Client: The target is a Paenibacillus acetyltransferase of the GNAT family. Which site does my minibinder cover?

Target: MSKHTLPIRIEPMLSNHIPAVSQLLALGFIAKFQTRAHLTDHELAYFFQQLLSLYPLGPQSHRLVALQEGVVIGTMCLMWKHPDQTPIKHGFPALKSFRPLSKWTVLKLLVGLQALEHKPSDNECYISDITVHPEYRGKGAGTCLLQYAMQIVFREPSLQVLSLHVSKKNRRAEQLYEQLNFRKHSTLTNFASGLLFKEPLWHYMLLHVKTTTDV

Starting binder: MEEVYRIRVSNYNEGVALFLFRNGKKVKLLINLGAGEKESIPQFLLEVDLDDEEDRELLKRIIKFILKLAKKFAKENGLKEFDLLEKFKF

Consultant: A largely hydrophobic patch, including the target's F92, W104, L107, V111, F191 and L195, with K103 and Q114 as polar partners. The binder meets it mainly through its first helix and fourth strand. All structures and binding outcomes here are model predictions, not measurements.

Client: What does F44L/L45E do to the binder?

Consultant: Predicted binding is stronger, making this the working design. On the fourth strand, L44 keeps the phenylalanine's contacts with the target's L110 and V111 but drops Q114, while E45 lies against F92 as leucine did. These contacts leave the gain unexplained.

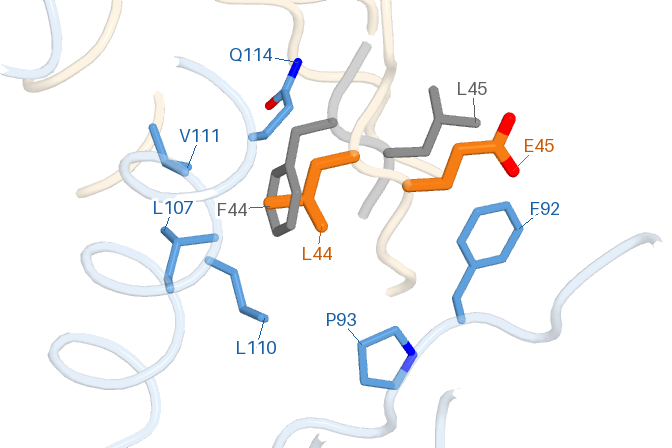
F44L/L45E near the target's F92, L110 and V111, with old side chains gray, new ones orange and target residues blue. Each close-up shows one of several predicted models, with close polar atoms joined by dashes; the text goes by what most predictions agree on, which may be fewer bonds.

Client: And L33E/L46I?

Consultant: That candidate is predicted to bind far worse, with no reliable placement on the target. The binder's loop residue L33 touches the target's V111 and A192, and L46 touches L95 and L107. A charge on that greasy surface seems costlier than exchanging leucine for its isomer, though neither is tested alone.

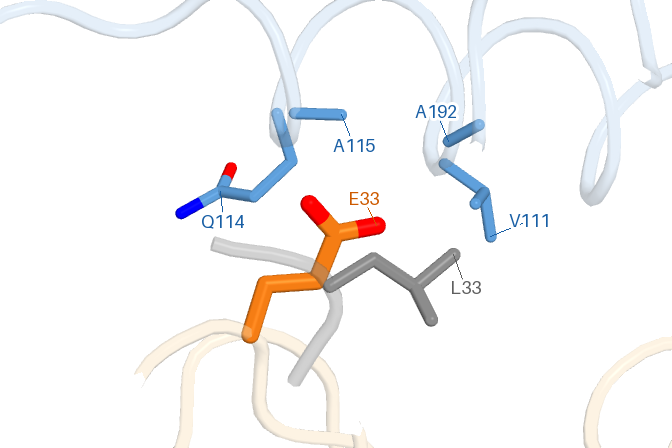
L33E beside the target's V111 and A192.

Client: How about L33F/A35I/L46V?

Consultant: It is expected to be a stronger binder and becomes the working design. F33 keeps the target's V111 and A192 and adds Q114 and A115, while V46 keeps L95 but loses L107. I35, like the alanine, makes no lasting contact. The broader ring may help, but the binder's L44 also gains contacts and its D52 pairs with the target's K103.

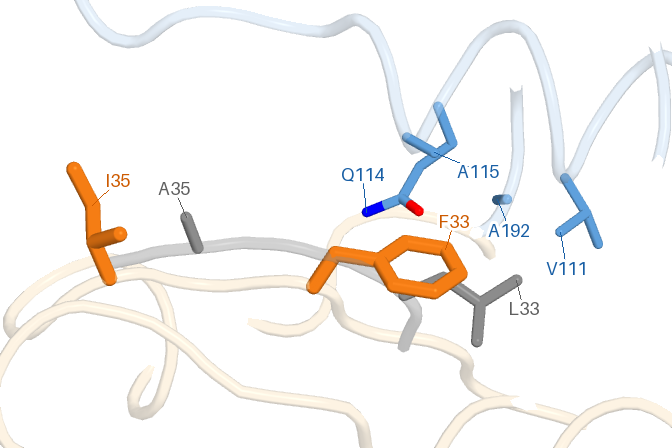
L33F/A35I with the target's V111, Q114, A115 and A192.

Client: What happens with R8N/K72E?

Consultant: Predicted binding is much weaker. Position 8, on the first strand, has no regular target contact either way. The helix residue K72 rests on the target's F191, which E72 only grazes, and the binder's D52 and E54 lose K103. Charge reversal or a disturbed fold could be responsible.

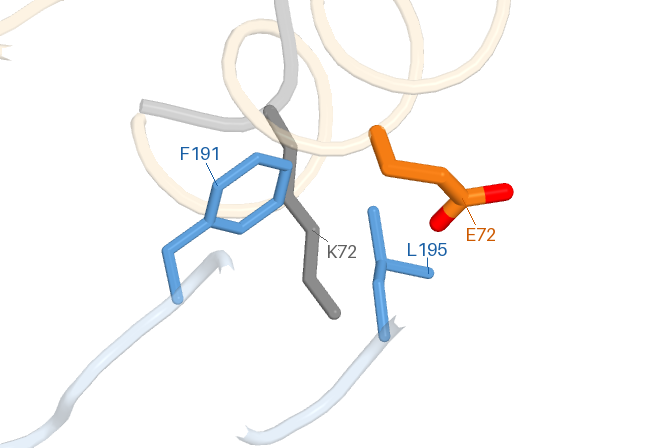
K72E near the target's F191 and L195.

Client: Does E45W/L58E/L69I change things?

Consultant: It is inferior by the score, and the binder shifts. W45 forfeits the salt bridge E45 makes to the target's K89 in the working design. On the helix, E58 keeps W104 and pairs with K108 but loses K103 and L107, while I69 keeps F191 and loses L195. The new contacts apparently fail to repay the old.

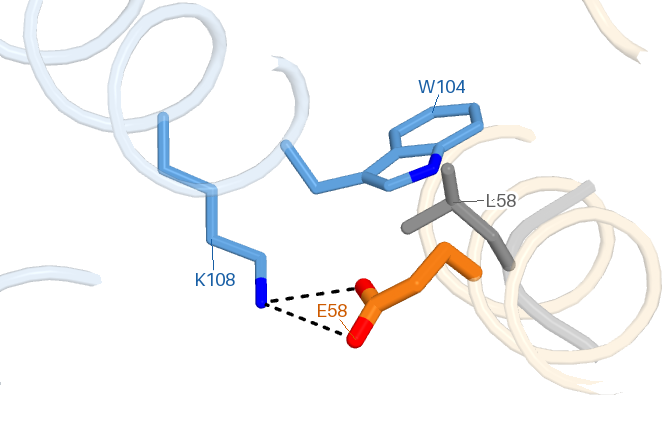
L58E by the target's W104 and K108, with the old binder overlaid on the new pose.

Client: What about E37W/E45A/L69H?

Consultant: This candidate is predicted to bind worse, again in a shifted position. Loop position 37 goes from no stable contact to a tryptophan touching the target's L116, H165, W202 and their neighbors. However, A45 trades the K89 salt bridge for contact with F92, and H69 keeps L195 but loses F191. Added contacts evidently guarantee nothing.

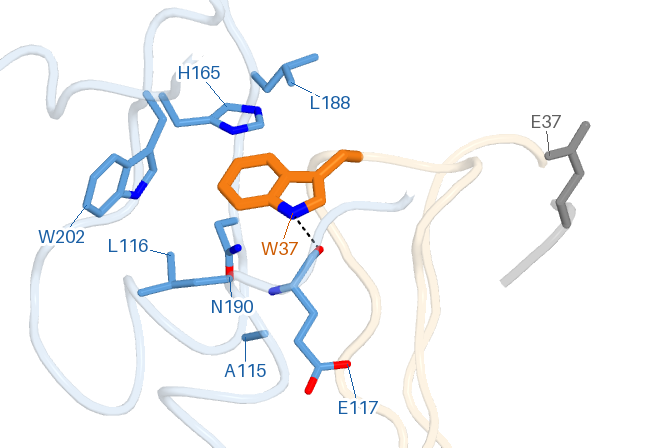
E37W among the target's L116, H165 and W202, with the old binder overlaid on the new pose.

Client: And L44Y/E45D/F65G?

Consultant: Together they are predicted to be very harmful, leaving no trustworthy pose. The binder's L44 sits against the target's F92, L110, V111 and Q114, E45 pairs with K89, and F65 covers W104 and L196. Tyrosine adds a hydroxyl, aspartate shortens the reach, and glycine removes a ring and can loosen a helix. Any could contribute.

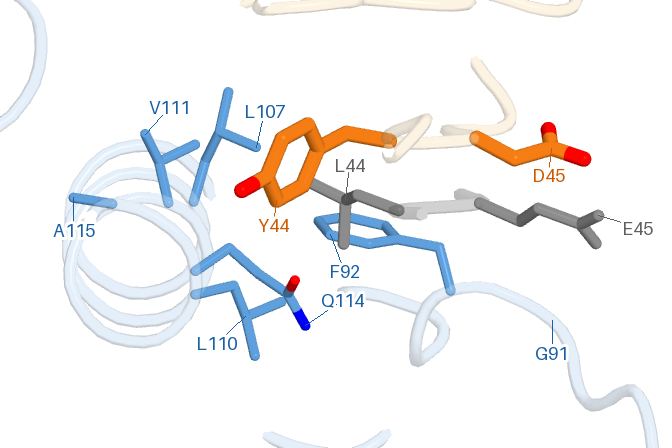
L44Y/E45D near the target's F92, L110 and V111.

Client: How does E37R/I41E/L85K fare?

Consultant: It is superior by the score and is now the working design. Unlike glutamate, R37 forms a salt bridge with the target's E117, and the binder's Q43 gains hydrogen bonds to E117 and the Q114 backbone. Positions 41 and 85 have no persistent target contact before or after. Charge pairing is a plausible contributor, but is not isolated.

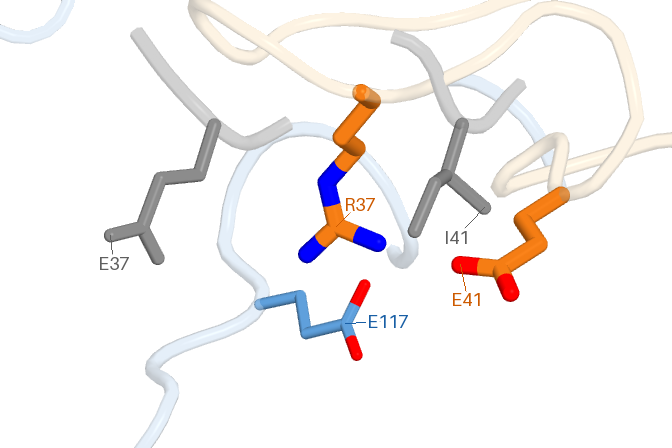
E37R/I41E with the target's E117, the old binder overlaid on the new pose.

Client: What of Q43A/E47F/K72E?

Consultant: Expect a weaker binder. A43 still touches the target's Q114, but its methyl side chain cannot hydrogen-bond, and both of the glutamine's bonds go. Neither residue at 47 engages the target, and position 72, now out of steady contact, only skims F191 and L195 as glutamate. The binder's L58 also loses L107, so the cause may be shared.

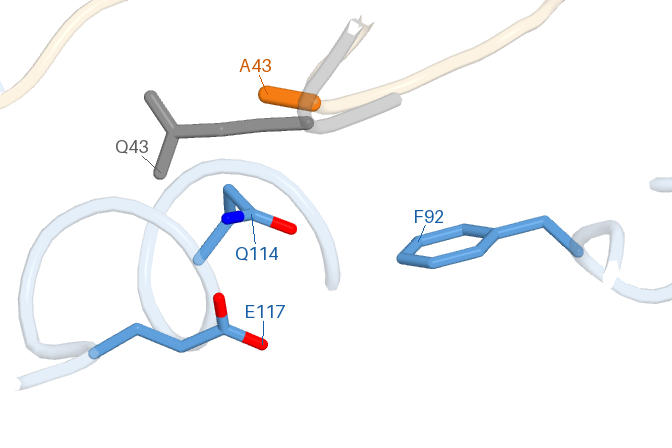
Q43A near the target's Q114 and E117.

Client: And P42E/Q43A?

Consultant: Predicted binding is far weaker, and no pose is dependable. Q43's hydrogen bonding is again at stake, while P42 only brushes the target's K89 and F92. Proline's rigidity may hold the loop leading into the fourth strand.

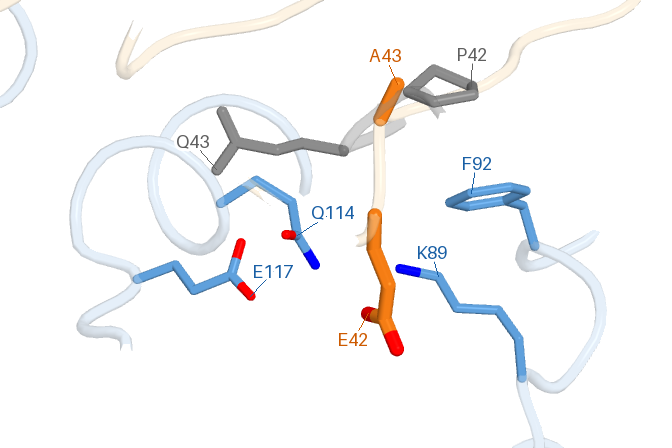
P42E/Q43A overlaid on the earlier design's pose, near the target's K89, F92, Q114 and E117.

Client: What does E47F/I66F/N77F do?

Consultant: It is predicted to bind worse. The original residues have little or no target contact, and of the new rings only F66 grazes anything, the target's V111. Elsewhere, the binder's Q43, E54 and L58 lose E117, K103 and L107 respectively. The extra bulk may disturb how the binder sits.

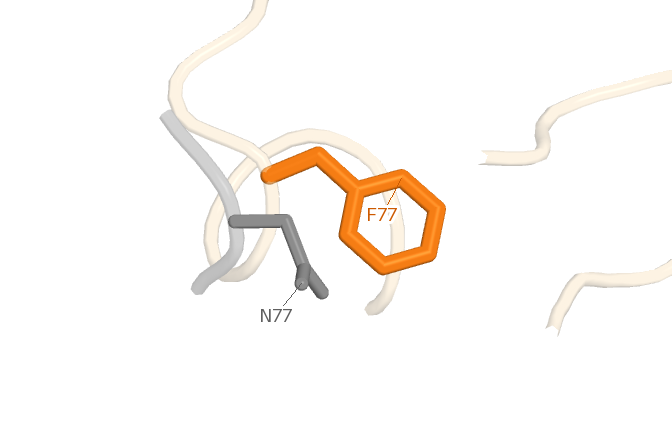
N77F, with the old binder overlaid on the new pose and no target residue close enough to draw.

Client: How about E14P/R61G?

Consultant: The pair is predicted to be strongly harmful. In a loop, P14 loses the glutamate's contact with the target's F191. On the helix, R61 lies against W104, which G61 hardly reaches. Arginine suits an aromatic face, and both replacements can alter the backbone, so packing and shape may suffer together.

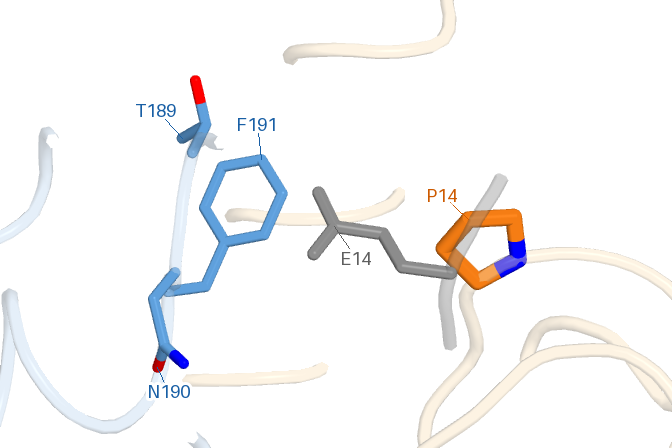
E14P beside the target's T189, N190 and F191.

Client: And E14H/R37N/D52Q?

Consultant: These are predicted to be harmless, with no gain, so the working design stays. H14 loses the target's F191, N37 loses the E117 salt bridge, and Q52 loses a faint contact with K103. The binder's Q43 hydrogen bonds vanish too. None of these contacts therefore looks indispensable, which tempers the earlier explanations involving them.

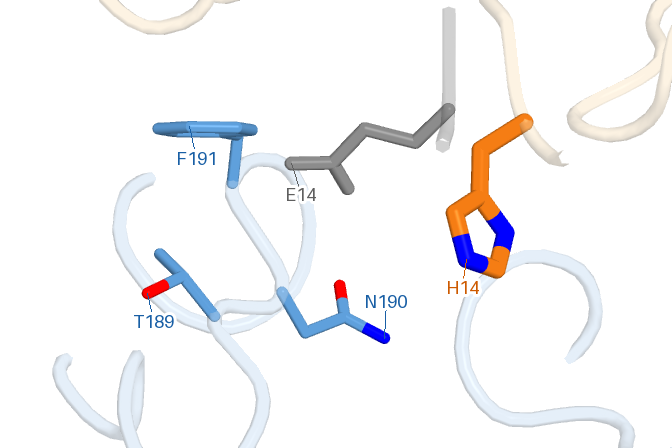
E14H beside the target's T189, N190 and F191.

Client: What happens with Q43Y/L58I/F65H?

Consultant: Predicted binding is weaker. Y43 merely skims the target's Q114 and makes neither hydrogen bond. I58 keeps K103 and W104 but loses L107, and the more polar H65 keeps W104 but loses L196. Thinner hydrophobic packing along the helix is a possible cause.

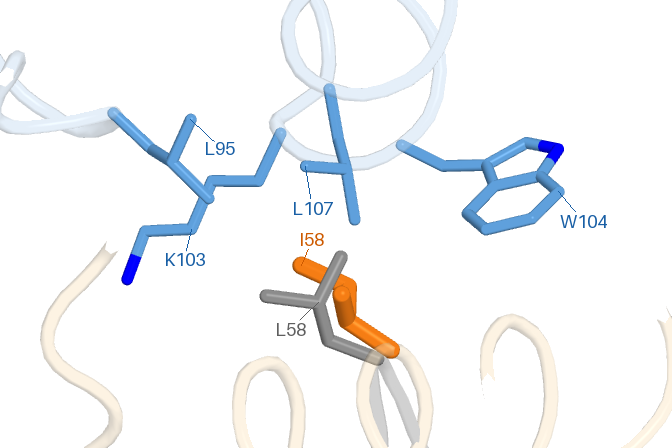
L58I with the target's K103, W104 and L107.

Client: What about F33L/I62T/N77Y?

Consultant: It is about level by the score and is not kept. L33 retains only the target's V111, and T62 loosens isoleucine's hold on W104 and L107. Meanwhile, Y77 settles against F191, which asparagine barely reaches, and the binder's F65 gains V111. Gains may offset losses, or the ring at 33 may matter little.

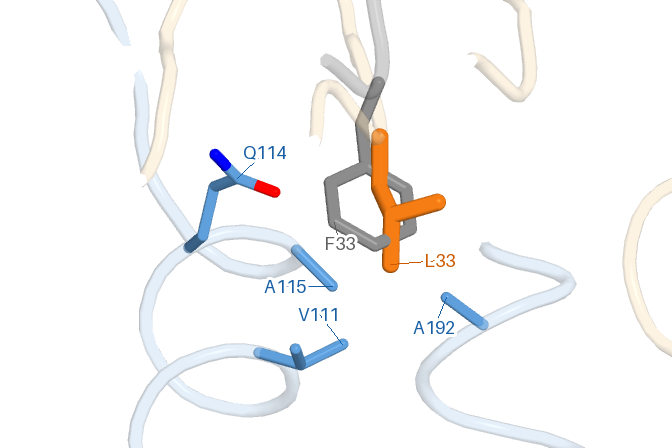
F33L facing the target's V111, Q114, A115 and A192.

Client: And I31L/E45Q?

Consultant: Predicted binding is essentially unchanged, so neither is kept. On the third strand, L31 loses isoleucine's slight contact with the target's V111. Q45 rests on F92, which E45 by now only brushes. Other contacts come and go, and the charge at 45 appears dispensable.

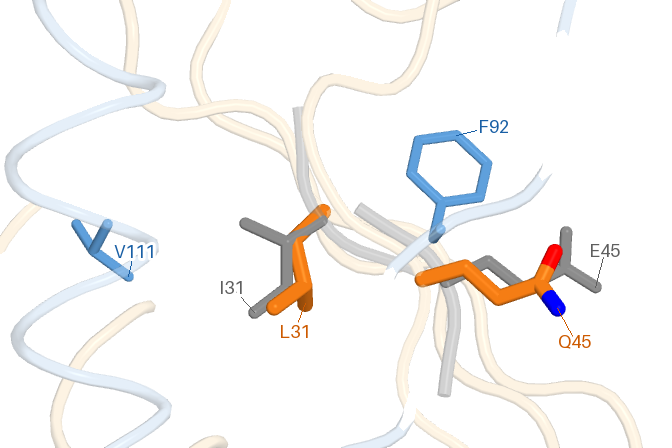
I31L/E45Q near the target's F92 and V111.

Client: Which design comes out best overall?

Consultant: The one combining F44L/L45E, L33F/A35I/L46V and E37R/I41E/L85K. It is predicted to bind far better than the start, with a confidently modelled interface.

Final binder: MEEVYRIRVSNYNEGVALFLFRNGKKVKLLINFGIGRKESEPQLEVEVDLDDEEDRELLKRIIKFILKLAKKFAKENGLKEFDLKEKFKF

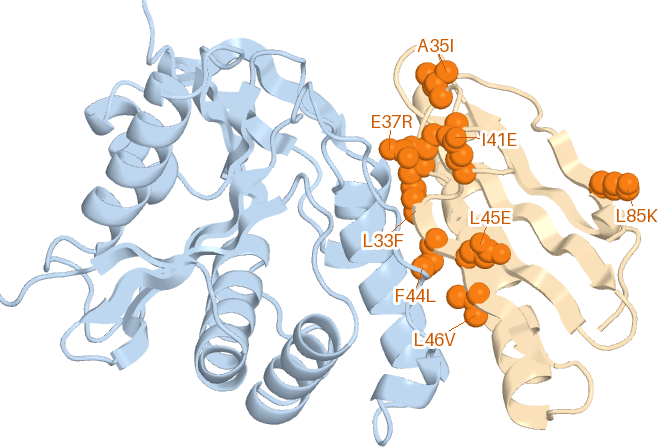
The final complex, with the target pale blue, the binder pale orange and side chains that differ from the start as orange spheres.

Client: So what does this target want from a binder?

Consultant: The predictions favor broad hydrophobic coverage, though grouped replacements leave individual roles uncertain. On the binder's helix, that means L58, I62 and F65 around the target's W104 and L107, with R61's long side chain alongside, and L69 and F73 against L195 and F191. On the strand, they favor leucine at 44 against F92, L110 and V111, and valine at 46 against L95. Position 33 suits phenylalanine or leucine over V111.

Around this core, the binder's acidic E54 and D55 complement the target's R99 and K103. Its R37 and Q43 meet E117, though those bonds appear optional, and position 45 accepts glutamate or glutamine. The predictions argue against charge at 33 or 58, glycine at 61 or 65, glutamate at 72, replacing P42 and Q43 together, and adding aromatic bulk where it finds no partner.